# A Nanobody Against a CASTOR ACT Domain-Containing Protein

The starting design is a 117-residue nanobody whose three binding loops (CDRs) and framework lie across strands, loops and a helix of its target. That target is a CASTOR ACT domain-containing protein from Sutterellaceae, or possibly one domain of it.

Target sequence: MTNALKIETFPYYFAIAKIRNPASINWKSPFVFVGKTDDELSLVALESEGPSDAYPVDRGYRMMRVAGTLDMSLTGILARISKVLADEEIPIFAVSTYNTDYILVKSHTFRNAIQALSRAGYLVSNEIS

Starting design: QVQLQESGGGLVQPGGSLRLSCAASGSTEDIFQMGWYRQAPGKQRELVAAINLGGNTLYADSVKGRFTISRDNAKNTVYLQMNSLKPEDTAVYYCTANDFDAFTDYWGQGTQVTVSS

A model of the two together, with the target as the first chain:
Amino acid sequence: MTNALKIETFPYYFAIAKIRNPASINWKSPFVFVGKTDDELSLVALESEGPSDAYPVDRGYRMMRVAGTLDMSLTGILARISKVLADEEIPIFAVSTYNTDYILVKSHTFRNAIQALSRAGYLVSNEIS
Amino acid sequence: QVQLQESGGGLVQPGGSLRLSCAASGSTEDIFQMGWYRQAPGKQRELVAAINLGGNTLYADSVKGRFTISRDNAKNTVYLQMNSLKPEDTAVYYCTANDFDAFTDYWGQGTQVTVSS
Repeated sequence: MTNALKIETFPYYFAIAKIRNPASINWKSPFVFVGKTDDELSLVALESEGPSDAYPVDRGYRMMRVAGTLDMSLTGILARISKVLADEEIPIFAVSTYNTDYILVKSHTFRNAIQALSRAGYLVSNEIS
Repeated sequence: QVQLQESGGGLVQPGGSLRLSCAASGSTEDIFQMGWYRQAPGKQRELVAAINLGGNTLYADSVKGRFTISRDNAKNTVYLQMNSLKPEDTAVYYCTANDFDAFTDYWGQGTQVTVSS
């Protein structure tokens, strides 16, 4: 297969926060990422939907997703994307799901991230079903 | 703002060819990628082909080998060469453009392609 790998973007701002009360999570949102560990309850969500009890909150993220469903045996996809962005000195937050990888960057770096990924051979566009 | 103008649609027999064009005008300096989507009656809109500034391309599996996307860098214009057309290619074809902000994708009004005997 000779098609370029597609990266989907979303026309939303996201926040990364610690929260105390899981009952405040809006599960009707199209995007909810929760990390529960022995140390924290972490939430990545639309900036407009963040619970009021969240602290600390890191706002102003844009999100990208590798399009499609990745075979569990594939290697190096997140590593290659991360290297492209690292070479541009762009910090990332990465979240993997069963289907694919999500990458968050600060909004002020988003233009540079798209340029770098496009130069590296990725097709980057808003998600369209 | 960016305006997209499609042309080249029409009626063609199976096995025929068409070439779609899409010209971008207005504030085009931030356009980094252009492409084509299509929507047949009663179906969801689907990606057909896209091309970025580096010339990297993506095709839907259903059109790969038959359709070719190309661009004229100087004119902010993309073309879709559609060969070996089939009745299932019948749809409205939309030109799209992506800018670096990615809050707004731009869409043309669409051009009808009809493949029937």

Numbering is sequential along each chain, with no antibody scheme. The binder's CDR1 reaches target R111, I114, L123 and V124, while CDR2 meets the stretch from S118 to L123 and the N-terminal region. CDR3 spans the target's helix around I114 and a patch including P11, Y13, R62 and N126.

All structures and outcomes here are computed predictions, untested by experiment. Each candidate makes replacements in the baseline, the best design so far, and is compared with it.

## Contacts across the three loops

Would you expect Q33L to destabilise the binder–target complex?

Prediction: Yes, the complex is likely destabilised. Binder Q33 in CDR1 rests against target L123 and hydrogen-bonds to the V124 backbone. Leucine's side chain cannot make that bond, a plausible cause, though the candidate's pose is too uncertain to confirm it.

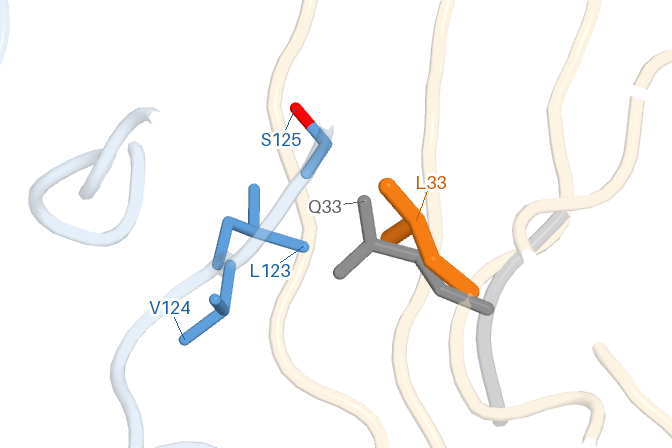
Q33L beside target L123, V124 and S125, with the old side chain gray, the new one orange and target residues blue. In every panel, a dashed line is a polar contact in that particular model; the text counts only contacts that most of the models share.

Had the binder carried N52Y/F103I, would it hold the target more firmly?

Prediction: No, less firmly. Binder N52 hydrogen-bonds to the target backbone at S118 and Y122, while F103 lies against target P11, Y13 and R62. Tyrosine may be too bulky, or isoleucine too short, but no reliable pose emerges.

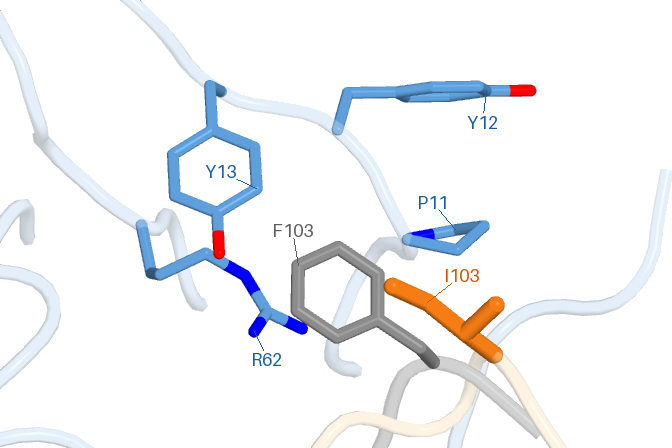
F103I near target P11, Y12, Y13 and R62.

Could F32L/F100K boost affinity for the target?

Prediction: No, it likely reduces binding. Binder F32 touches target I114 and V124, and F100 touches target R111, I114 and Q115. Both rings around I114 disappear, which may matter, although the new contacts cannot be placed.

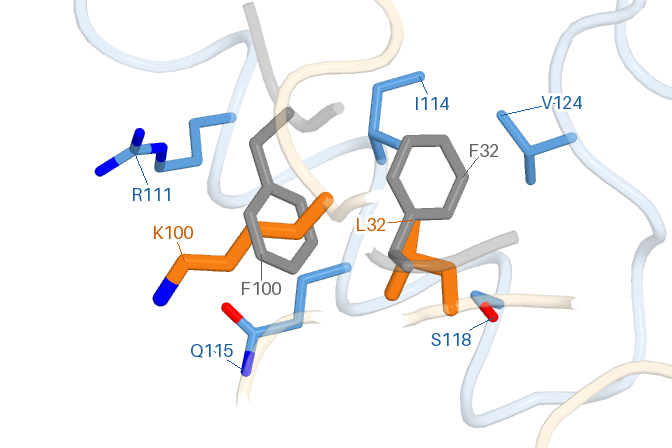
F100K and F32L around target R111, I114, Q115 and V124.

What's the verdict on N98T/D101L?

Prediction: Unfavourable, with weaker binding. In CDR3, N98 rests on target S125 and the D101 backbone hydrogen-bonds to target R62. Leucine could keep a backbone bond, so the old contacts offer no clear explanation, and the new pose is unreliable.

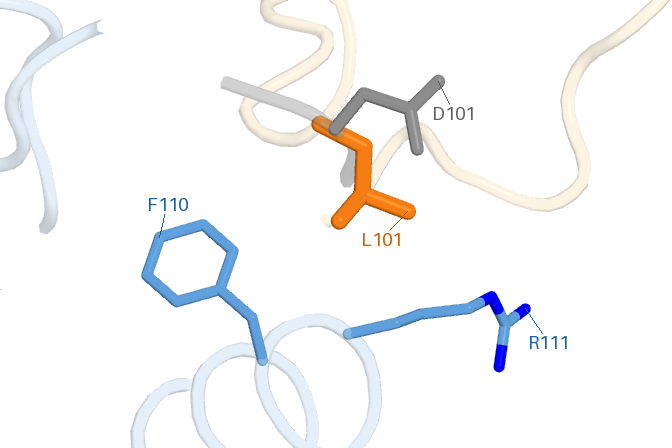
D101L near target F110 and R111.

Would you expect T57G/D105S to destabilise the complex?

Prediction: Yes, stability likely falls. Binder T57 pairs backbone to backbone with target A4, and D105 leans on target N126. Glycine might loosen CDR2 or serine offer less surface, but the docking is too uncertain to tell.

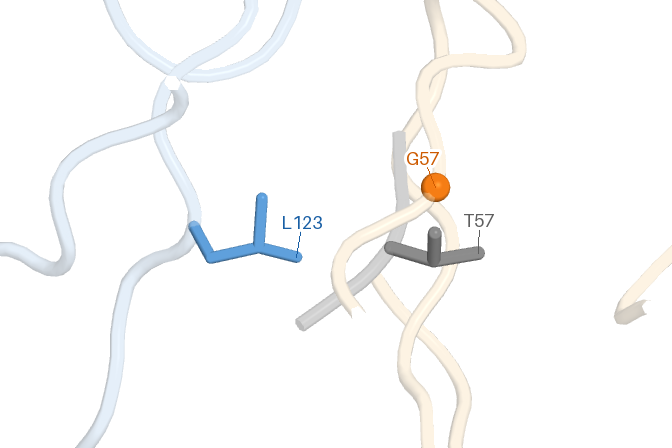
T57G near target L123.

With Y59R/F100I, would the binder grip more firmly?

Prediction: No, less firmly. The backbone of binder Y59 hydrogen-bonds to target N3, and F100 covers part of the target helix. Isoleucine stays hydrophobic but lacks a flat ring. Without a dependable pose, neither replacement can be singled out.

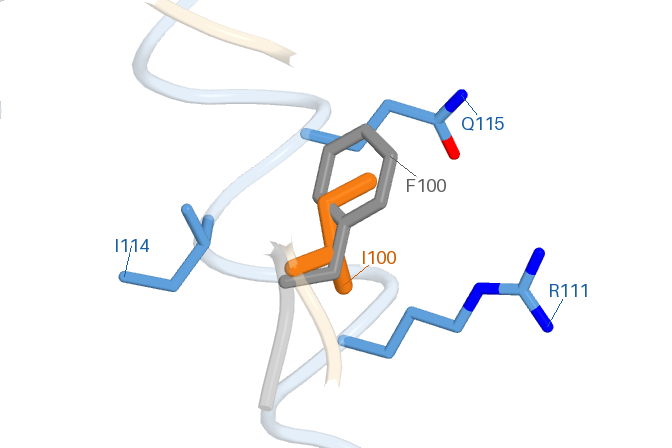
F100I against target R111, I114 and Q115.

Could F32L/F100T raise affinity?

Prediction: No, binding likely weakens, again with an unresolved pose. Both binder side chains flanking target I114 shrink. Lysine, isoleucine and threonine at position 100 all accompany losses, suggesting that its ring matters, though each comes with a second replacement. The baseline remains the starting design.

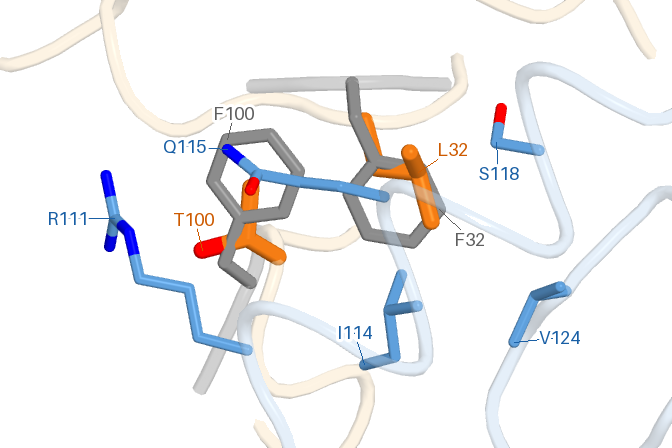
F100T and F32L, overlaid on the baseline's pose, near target R111, I114, Q115 and V124.

## CDR2 and the target helix

What's the verdict on G54Y?

Prediction: Favourable, with much stronger binding. Binder G54 has no lasting target contact, whereas tyrosine lies against target S118 and R119 and hydrogen-bonds to Q115. The ring probably covers unused helix surface while its hydroxyl finds a polar partner. Binder A50 also meets target L123, though N52 loses its bond to target Y122. G54Y enters the baseline.

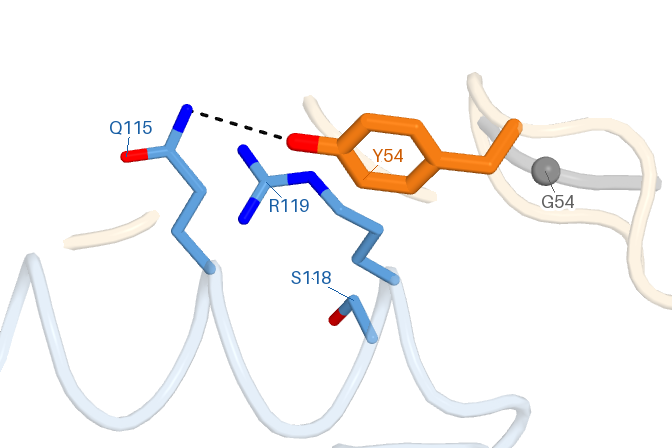
G54Y beside target Q115, S118 and R119.

Would you expect N56G/T57V to destabilise the complex?

Prediction: No, stability likely stays about the same. Binder N56 rests on target G121, which glycine only grazes. Binder T57 has no persistent contact in this baseline, while valine reaches target M1, and N52 regains its bond to target Y122. These shifts may cancel, and the baseline stands.

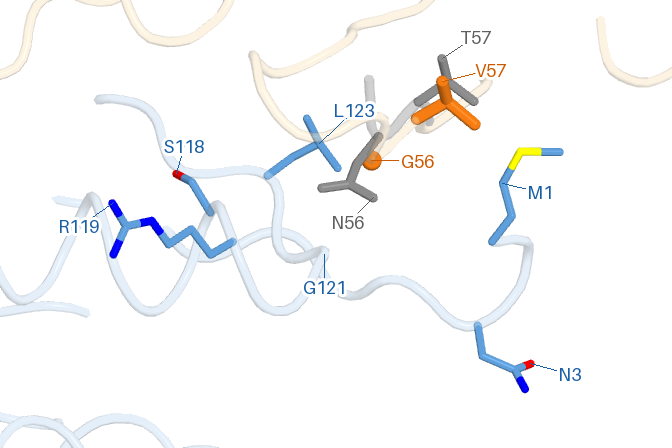
N56G and T57V near target M1, G121 and L123.

Had the binder carried L58M, would it hold on more firmly?

Prediction: No, about as firmly as before. Binder L58 touches target K6 and L123, and methionine keeps both while adding target A4. Either hydrophobic side chain seems adequate, and leucine stays.

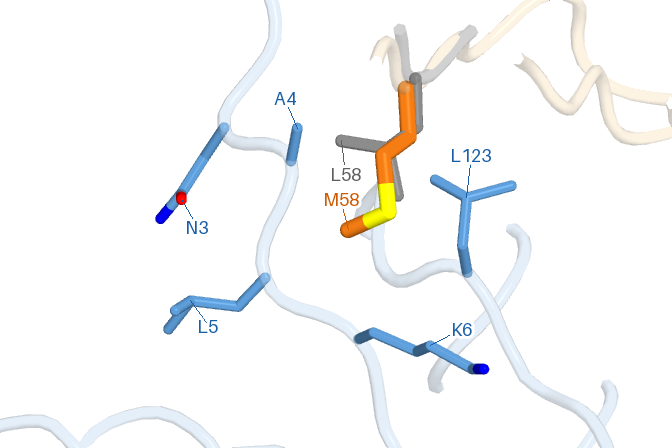
L58M among target A4, K6 and L123.

## CDR3 and the flanking contacts

Could N98G/D101Y boost affinity?

Prediction: No, it likely reduces binding sharply. Binder position 98 loses target S125, and position 101 trades its backbone bond with target R62 for contact with R111. Framework Y37 also lets go of target K6 and I128, despite gains around CDR2. A more flexible or crowded CDR3 may be shifting the whole binder.

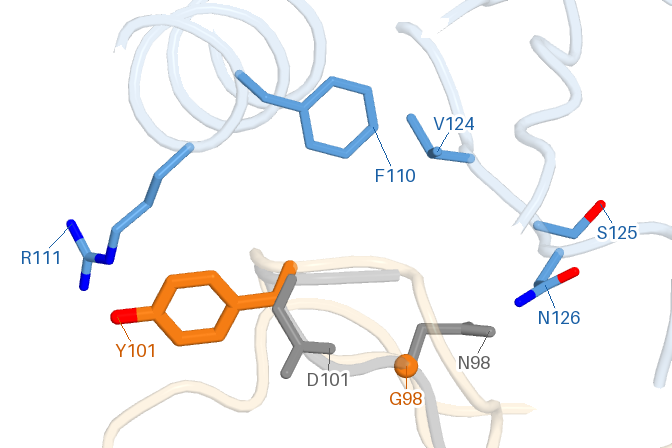
D101Y and N98G near target R111, S125 and N126.

What's the verdict on N56F/T104N?

Prediction: Favourable, as binding improves. In CDR2, phenylalanine extends the contact with target G121 to A120, small residues that a ring can approach closely. In CDR3, N104 brushes target P11 and N126, where threonine brushed only N126. Binder N52 recovers its bond to target Y122 and F103 gains target Y12, while A50 leaves target L123. Neither replacement is tested alone, and both join G54Y in the baseline.

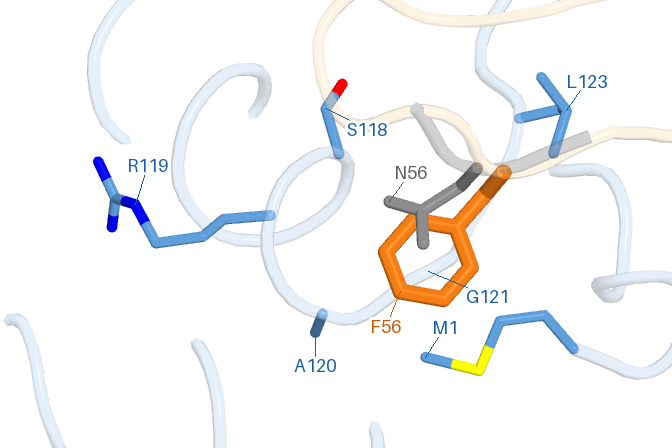
N56F beside target R119, A120 and G121.

Would you expect F103Y/D105H to destabilise the complex?

Prediction: Yes, it is likely greatly destabilised. Binder F103 now touches target P11, Y12, Y13 and R62, with a backbone bond to N126, but tyrosine keeps only P11. Histidine preserves the contacts of binder D105 with target N126, while the baseline's salt bridge from D101 to target R111 disappears. The site at 103 may fit phenylalanine too closely for a hydroxyl, though D105H could contribute.

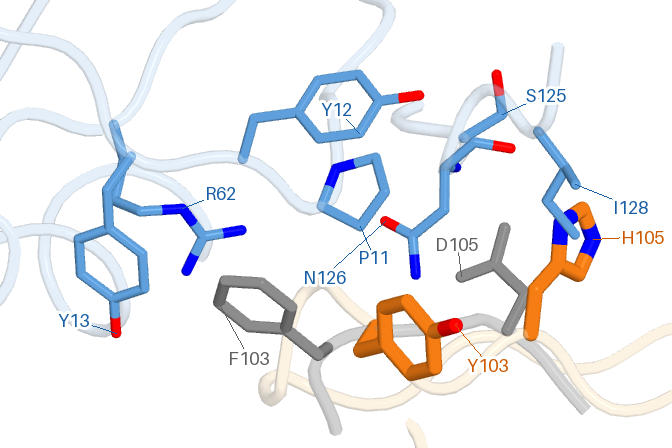
F103Y and D105H near target P11, Y12, Y13, R62 and N126.

With N98D/N104R, would the binder grip more firmly?

Prediction: No, less firmly. Binder D98 keeps target S125, and both new residues hydrogen-bond to target N126, R104 through its backbone. However, binder F103 and D105 lose their bonds to N126, and D101 loses its salt bridge to target R111. The new bonds apparently fail to compensate.

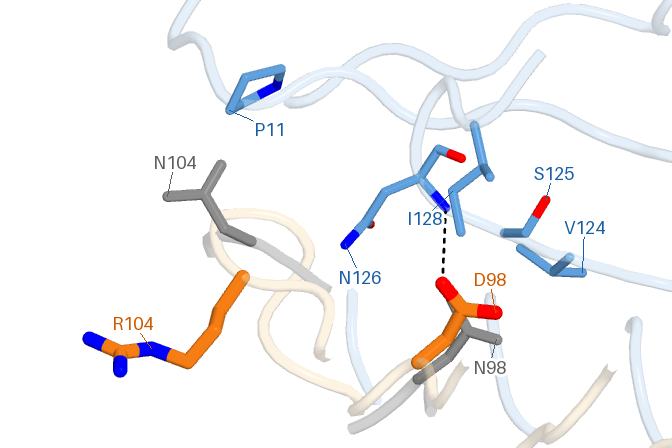
N98D and N104R near target P11, S125 and N126.

Could N98D alone raise affinity?

Prediction: No, it likely lowers it. Aspartate still touches target S125, but the salt bridge again breaks, and binder N52 and L58 leave target L123. New contacts from binder D101 and A102 to target R62, F110 and N126 suggest a rearranged loop. Position 98 may need its neutral amide, which aspartate, threonine and glycine all lack. The baseline stands.

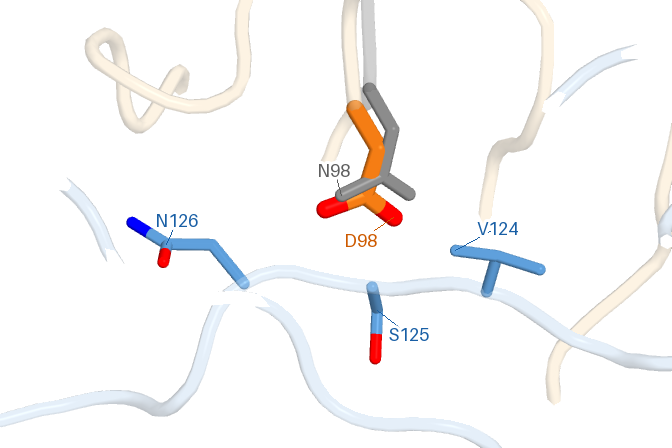
N98D beside target V124, S125 and N126.

## What this target wants from a binder

The best design carries G54Y/N56F/T104N. It is predicted to bind far better than the start, with moderate confidence in the modelled interface.

Final design: QVQLQESGGGLVQPGGSLRLSCAASGSTEDIFQMGWYRQAPGKQRELVAAINLYGFTLYADSVKGRFTISRDNAKNTVYLQMNSLKPEDTAVYYCTANDFDAFNDYWGQGTQVTVSS

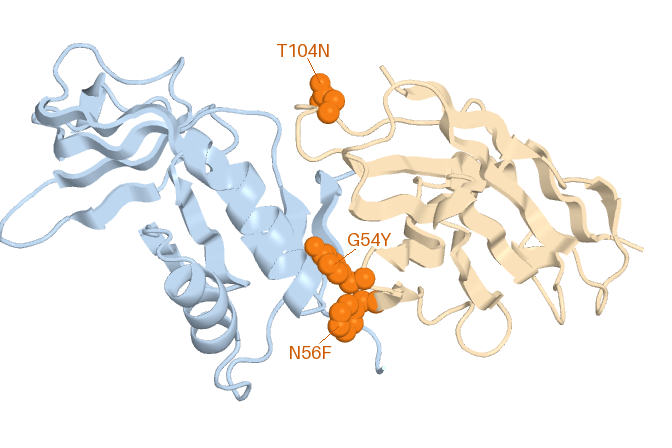
The final complex, with the target pale blue, the binder pale orange and side chains that differ from the start as orange spheres.

The predictions favour aromatic coverage of the target helix and its adjoining loop. The clearest gain is binder Y54 against target S118 and R119. Binder F56 over target A120 and G121 is supported only together with N104. Keeping binder F32 and F100 around target I114, and F103 against target P11 to Y13 and R62, also looks best, although that evidence comes from paired replacements.

Polar anchors complete the favoured interface: binder Q33, N52 and D105 bond to the target backbone, N98 rests on target S125, and D30 and D101 pair with target R111. Binder position 58 accepts leucine or methionine, while framework Y37 and W107 cover target I128.

The predictions argue against leucine at binder position 33, aspartate at 98 and, less directly, replacing the original phenylalanines. They favour adding contact from underused CDR2 positions while leaving the main CDR1 and CDR3 contacts intact.